Designing a minibinder against a bacterial putative C-factor

A phenylalanine on one helix of this target, a bacterial putative C-factor, offers its ring to several side chains of a 72-residue minibinder. Nearby, the binder's second strand pairs with a target strand, and its helix lies against a target helix.

Target sequence: MQSLEEENVFTQFLINALGPLKIVKAFLPSLNTNAKLVFLTSKMGSVGDNNSGAYYGYRASKAALNAIAVSLARDLSPKGISVGIFHPGMVATQMTGGQGIPTIESARGLIERIESLNLNNSGKFFHQNGEELPW

Starting binder: LKIKNLKDYPQIIFVFRPKGKNKKADILIIIPSPKEFFGDDDDDEDDFLEFLEDLVDLFSDDYDPDEFLVRR

Backbone model:
Amino acid sequence: MQSLEEENVFTQFLINALGPLKIVKAFLPSLNTNAKLVFLTSKMGSVGDNNSGAYYGYRASKAALNAIAVSLARDLSPKGISVGIFHPGMVATQMTGGQGIPTIESARGLIERIESLNLNNSGKFFHQNGEELPW
Amino acid sequence: LKIKNLKDYPQIIFVFRPKGKNKKADILIIIPSPKEFFGDDDDDEDDFLEFLEDLVDLFSDDYDPDEFLVRR
């Protein structure tokens, strides 16, 4: 583990955790009653699914986003606002070496998750394909 | 959507408002670190733009979309 990794870890928390929370604070007055608040997060942030280790900052920052989103699900429930915490799947990109699903499949899955989102499933961690993911 | 240099935006936000006179949003989507999902190559940026367009198109029958690009 290198000293440069520490600066990256701090930045990842600012972007992946604090940033989304600040955005919610700014946009909350603009949400209707019964609105849906959706975060794109990552299976990489699942502690229960972490078999390979590494990616300390990225994994930790996405886990922090998940925790923030769960707290928001609880606090916003009285306003009828549902919170979606969705992993878009492994989308084929340079990061995956072209492996993964097409972008349209991820987009369709996310739409299905958003359409089915309600107060009963608010604050749960879902894959775009409908599978509930471990924290 | 005509978005350039997506890697420079740590947050992408979509706001979907019901069509008509309502100014408030029914759906708010927050996408932190899009480059960590889609990389920072020009080819990866095109794939991410396609994803964003697909997402908007699938909702556009019922909603008026807005997007916001948050810089550092």

All structures here are computed, and every verdict on binding is a prediction from a modeled interface score, not a measurement. Each trial makes replacements in the parent sequence, the best binder so far, and is compared with it. The parent sequence stays unless a change is stated.

1. What happens with L28A, D44E and F59K? The set is predicted to be tolerated. On the second strand, A28 gives up packing against target F27, L31 and L37 but keeps its backbone hydrogen bonds, which need no large side chain. In the helix, E44 bonds to the backbone of target M95 instead of Q94, and K59 trades target I114 for a salt bridge with E115.

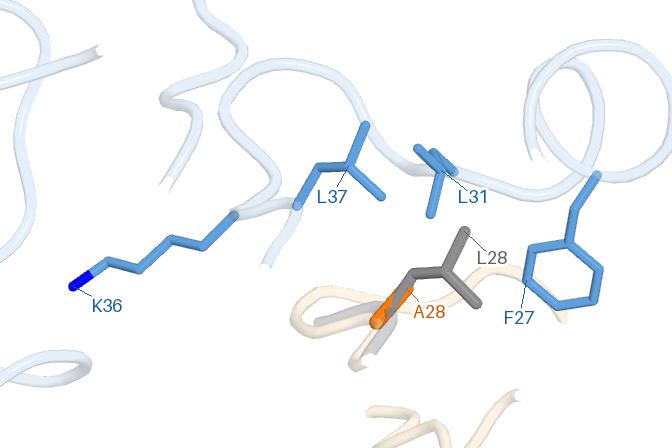
L28A beside target F27, L31, K36 and L37, with the old side chain gray, the new one orange and target residues blue. These views use one predicted model apiece and draw its polar contacts as dashes; the text counts only contacts that most of the models share.

2. How do P32D and F68H fare? The score is about level. Unlike proline, D32 has a backbone NH to offer, and it extends the strand pairing at target L40 while forming a salt bridge with target K62. H68 still lies against target F27. Lost packing on target P20 may offset the new bonds.

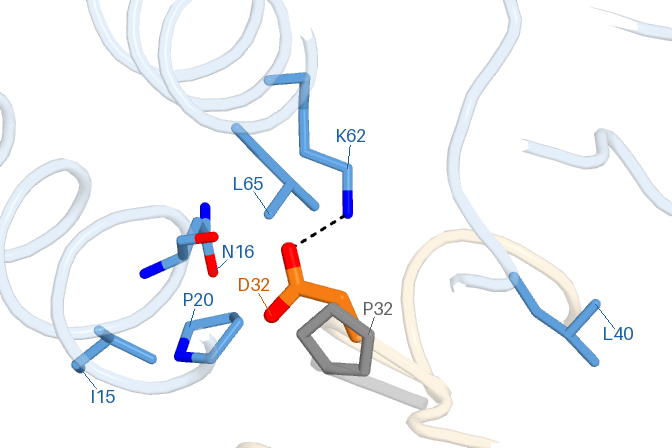
P32D among target N16, P20, L40, K62 and L65.

3. What comes of K24L and F59Q? The pair is expected to hurt. In its loop, L24 loses the lysine's contact with target L31 and its backbone bond to target N32. Polar Q59 leaves target I111 and I114, only grazing E115. Either loss could be responsible.

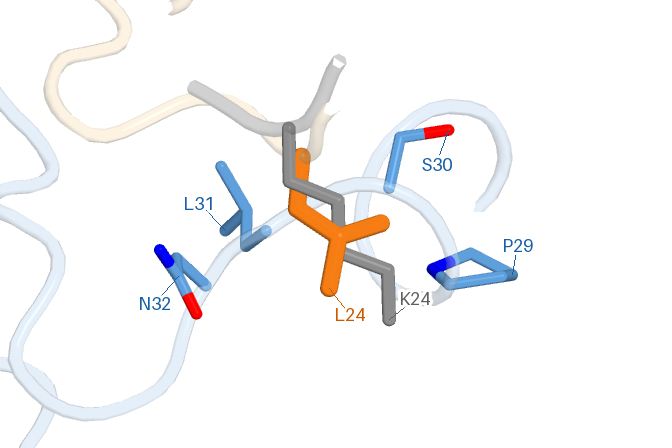
K24L near target S30, L31 and N32.

4. What do S33Q and E36R do? These loop replacements bring no predicted change of note. Q33 keeps the hydrogen bond to target N16 and reaches target I15 and Y58. R36 rests on Y58 as the glutamate did, which suggests that this contact accepts either charge.

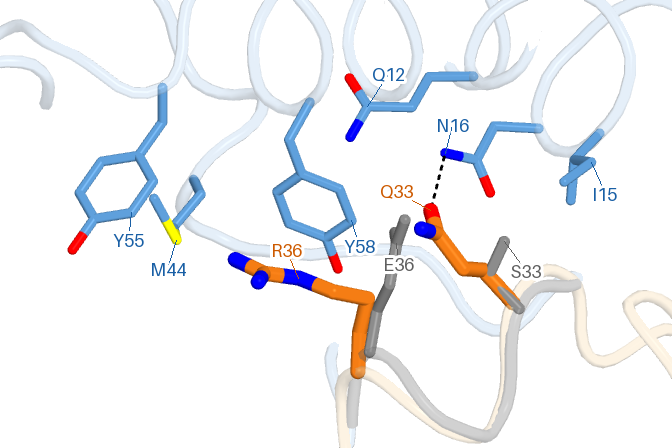
S33Q and E36R near target I15, N16 and Y58.

5. How does the binder respond to V15L, K24S and A25F? The result is a predicted loss. L15 still meets target F27, and F25 keeps its backbone bonds while adding packing on target S30. Short S24, however, only brushes target S30 and N32, and binder L28 loses target F27. The lysine's long carbon chain may be missed.

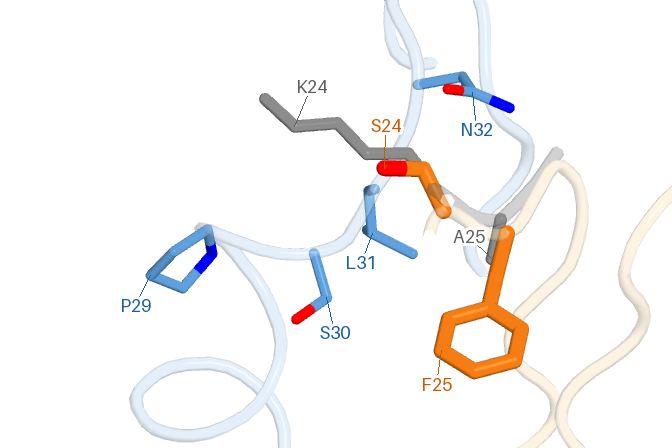
A25F and K24S beside target S30, L31 and N32.

6. What follows from N22S and D26R? They are predicted to be tolerated. Loop position 22 hardly reaches target N32 with either side chain. R26 swaps a hydrogen bond with N32 for one to the backbone of target N34 and brings its positive charge near target K36. Its strand pairing survives, perhaps cushioning that repulsion.

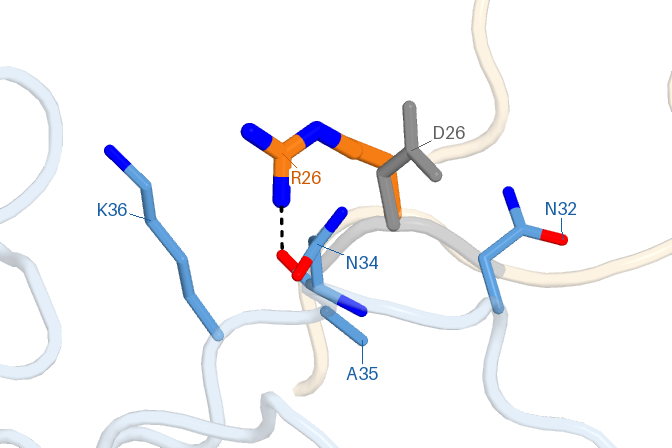
D26R near target N32, N34 and K36.

7. What is the effect of I13E, A25G and P32F? This variant is inferior by the score. On the first strand, E13 puts a charge against nonpolar target I23 and F27, while flexible G25 loses the backbone bonds to target S30 and N32. These costs plausibly outweigh the wider packing of F32 on target I15, G19, P20 and I23.

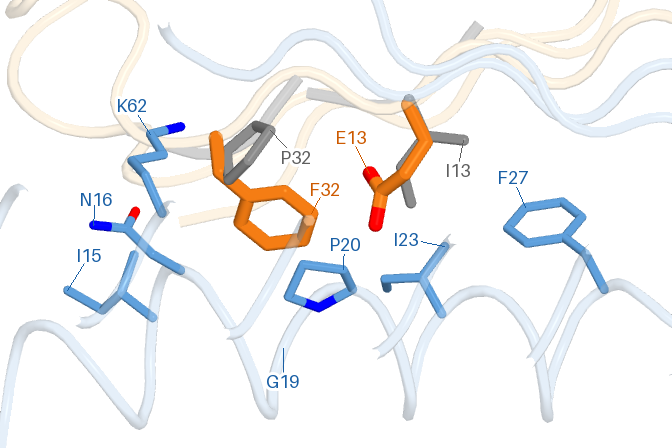
P32F and I13E by target I15, P20, I23 and F27.

8. Where do I27D and L58V lead? They are predicted to be severely damaging, and the complex can no longer be modeled with confidence. In the parent sequence, I27 touches target I114 and L58 covers target A107, R108 and I111. A charge in a greasy spot or a helix-disfavoring valine could be at fault, but there are no reliable new contacts to check.

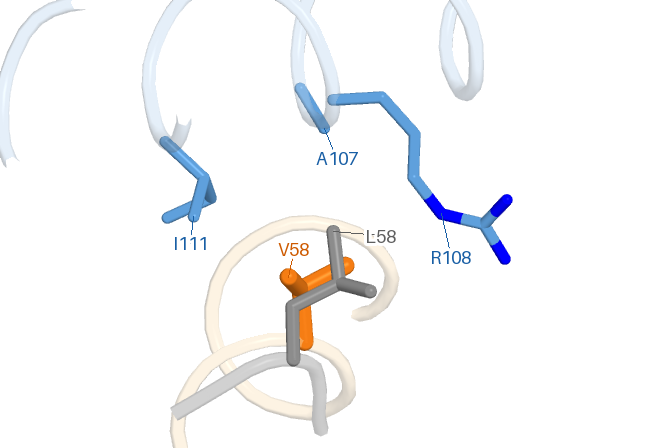
L58V with target A107, R108 and I111.

9. What happens with Q11Y, N22G and F51L? The score barely moves. Y11 spreads its ring over target I15, G19, P20 and I23 and adds a hydrogen bond to the backbone of target L14. G22 gives up a marginal contact. In the helix, L51 keeps target T103 and S106 but releases L40, A107 and L110, so gains and losses may cancel.

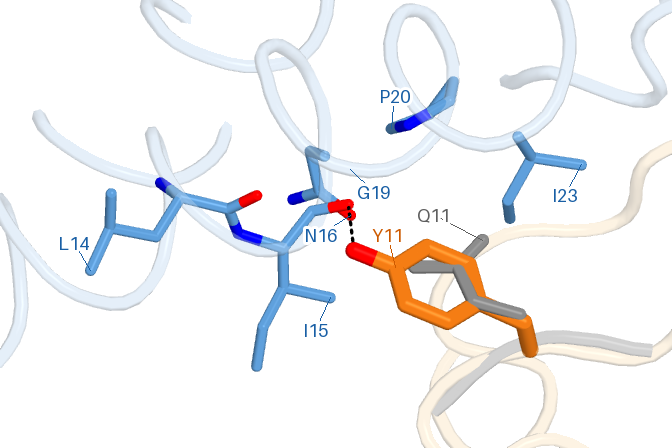
Q11Y against target L14, I15, G19, P20 and I23.

10. How do P10S and D54K fare? They give a large predicted gain and enter the parent sequence. S10 touches target I15 as the proline did. K54 keeps the packing on target I104 and, being longer, reaches a hydrogen bond with target T103. That bond may contribute, or serine may suit the first strand better than proline, but the contacts change little for so large an effect.

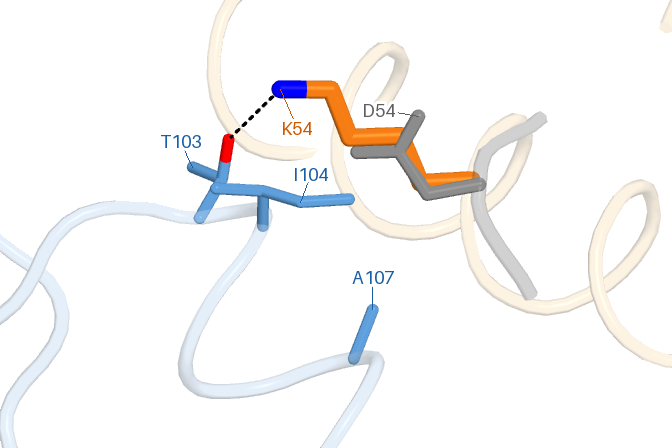
D54K beside target T103, I104 and A107.

11. What do D43E and F59L do? The pair is predicted to be advantageous and is carried forward. At the start of the helix, E43 loses the aspartate's contact with target Q94. L59 stays on target I111 but leaves I114. Leucine is a reasonable nonpolar partner for isoleucine, yet these mostly lost contacts do not explain the gain.

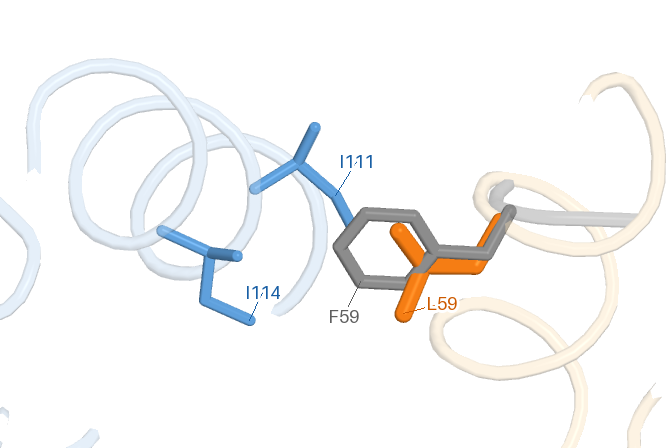
F59L near target I111 and I114.

12. What comes of F38L, F51E and K54R? The set is predicted to be damaging. Loop position 38 is peripheral before and after. E51 bonds to target S106 but abandons nonpolar L40, A107 and L110. R54 loses the bond to target T103 and sits close to the like charge of target R108. Either helix replacement could be poorly placed chemically.

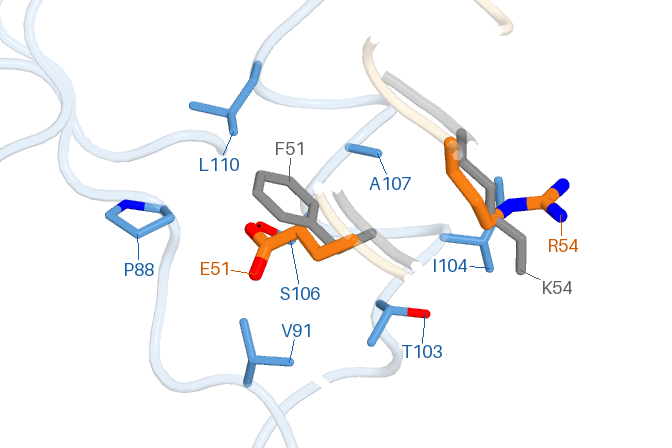
F51E and K54R among target T103, I104, S106, A107 and L110.

13. How does the binder respond to I13Y and D47T? Neither gain nor loss is predicted. Y13 covers target I23 and F27 as the isoleucine did, so a ring appears acceptable on this nonpolar patch. In the helix, T47 exchanges a faint contact with target T103 for packing on target T93.

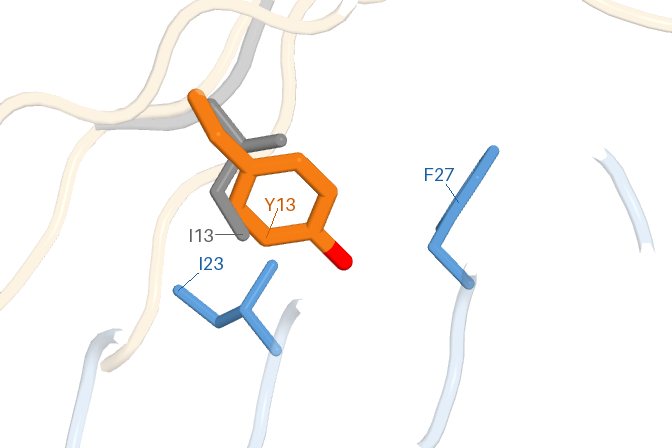
I13Y against target I23 and F27.

14. What follows from A25L and F51W? Together they are expected to hurt. L25 keeps its backbone bonds and adds packing on target F27, S30 and L31. W51 retains target L40, T103 and L110, loses A107 and hydrogen-bonds to S106. The contacts offer no clear cause, though the extra bulk may strain the fit.

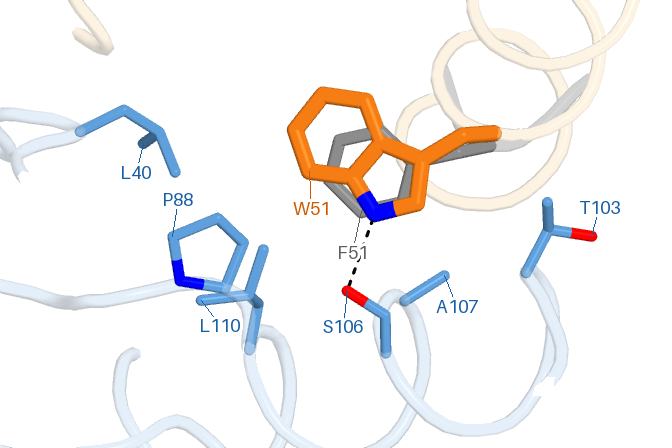
F51W among target L40, T103, S106, A107 and L110.

15. What is the effect of N22G and K54N? They are predicted to be tolerated. G22 again sheds only a faint touch on target N32. N54 stays on target I104 but loses the hydrogen bond to target T103, which binder E50 takes up. Lysine's own bond therefore seems dispensable, at least when a neighbor supplies one.

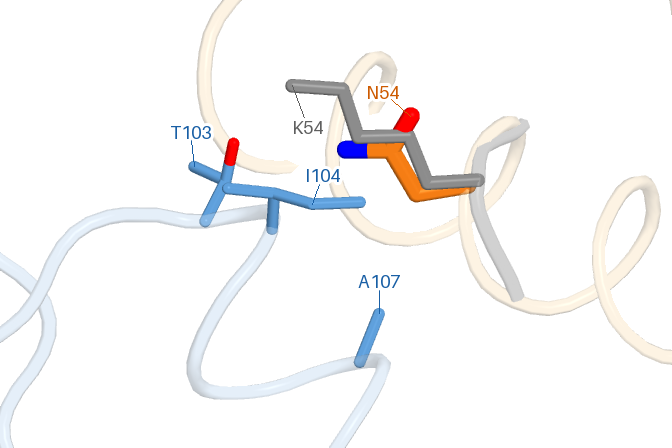
K54N beside target T103, I104 and A107.

16. Where do Q11K and I30K lead? The outcome is a large predicted loss. K11 loses the hydrogen bond to the backbone of target I15. On the second strand, K30 sets a charge among nonpolar target P20, I23 and F39 and loses its backbone pairing with target L40. Burying a charge while weakening that pairing is a plausible cause.

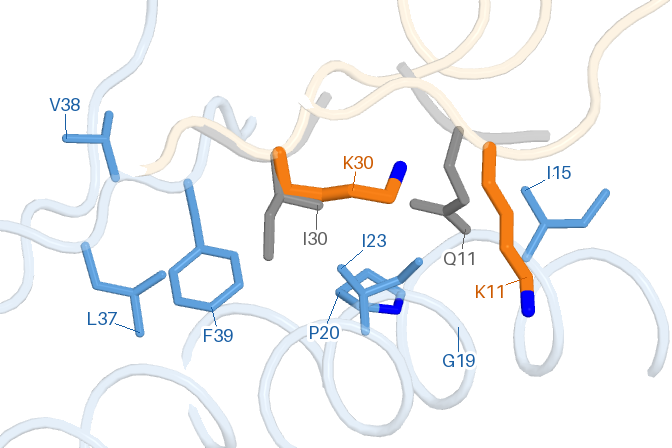
I30K and Q11K near target I15, P20, I23 and F39.

17. What happens with S10P and V15A? The variant is far inferior by the score. P10 still touches target I15, whereas small A15 no longer holds contact with target F27. Since this reverses part of trial 10, proline may be unfavorable here, but its effect cannot be separated from the lost packing.

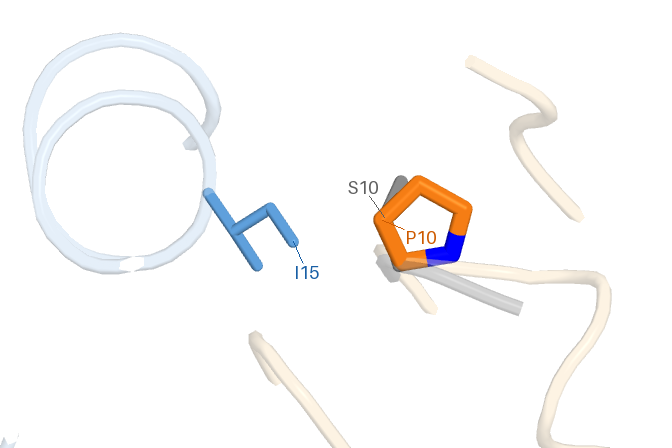
S10P next to target I15.

18. How do K35E and E53Q fare? The predicted effect is neutral. Neither loop position 35 nor helix position 53 keeps steady contact with the target, before or after, which probably explains why their charges can change.

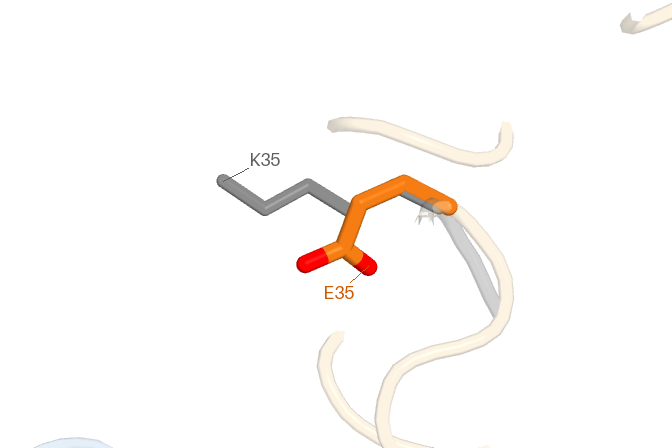
K35E, with no target residue near enough to draw.

19. What do S33D, D47K and F51L do? The variant is superior by the score and becomes the parent sequence. D33 turns a faint loop contact into packing on target I15 and Y58, with a hydrogen bond to Y58. K47 only skims target A92, T93 and T103, and L51 again narrows its packing to target T103 and S106. The bond to the tyrosine may help, though no replacement can be credited alone.

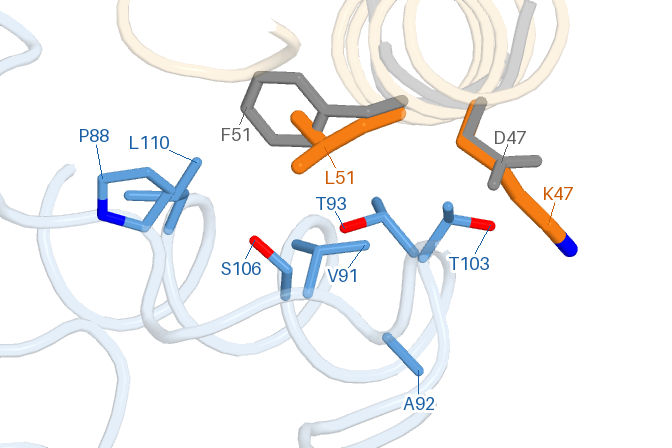
F51L and D47K near target A92, T93, T103 and S106.

The design from trial 19 is the best overall, carrying P10S, S33D, D43E, D47K, F51L, D54K and F59L. It is far superior to the starting binder by the score, with a confidently modeled interface.

Final binder: LKIKNLKDYSQIIFVFRPKGKNKKADILIIIPDPKEFFGDDDEDEDKFLELLEKLVDLLSDDYDPDEFLVRR

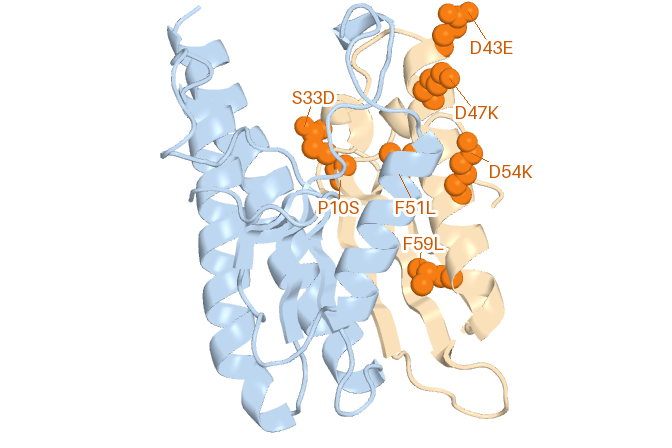
The final complex, with the target pale blue, the binder pale orange and side chains that differ from the start as orange spheres.

The predictions favor a binder whose positions 26, 28 and 30 pair through the backbone with target K36, V38 and L40. They favor uncharged packing from I13, V15 and I30 over target I23 and F27, with tyrosine also accepted at 13. At the edges, the best design uses binder S10 and Q11 on target I15, K24 and A25 on target S30 and N32, and D33 on target Y58. Its helix presents leucines at 51, 55, 58 and 59 to the target helix running from T103 to I111, with polar residues at 50 and 54 bonding to T103.

Because replacements came in groups, the warnings are inferences. The predictions argue against charges at binder positions 13, 27, 30 and 51, against shrinking 15 or 58, and against restoring proline at 10, replacing K24 or A25, or enlarging 51. Positions 22, 35 and 53 appear the freest to vary.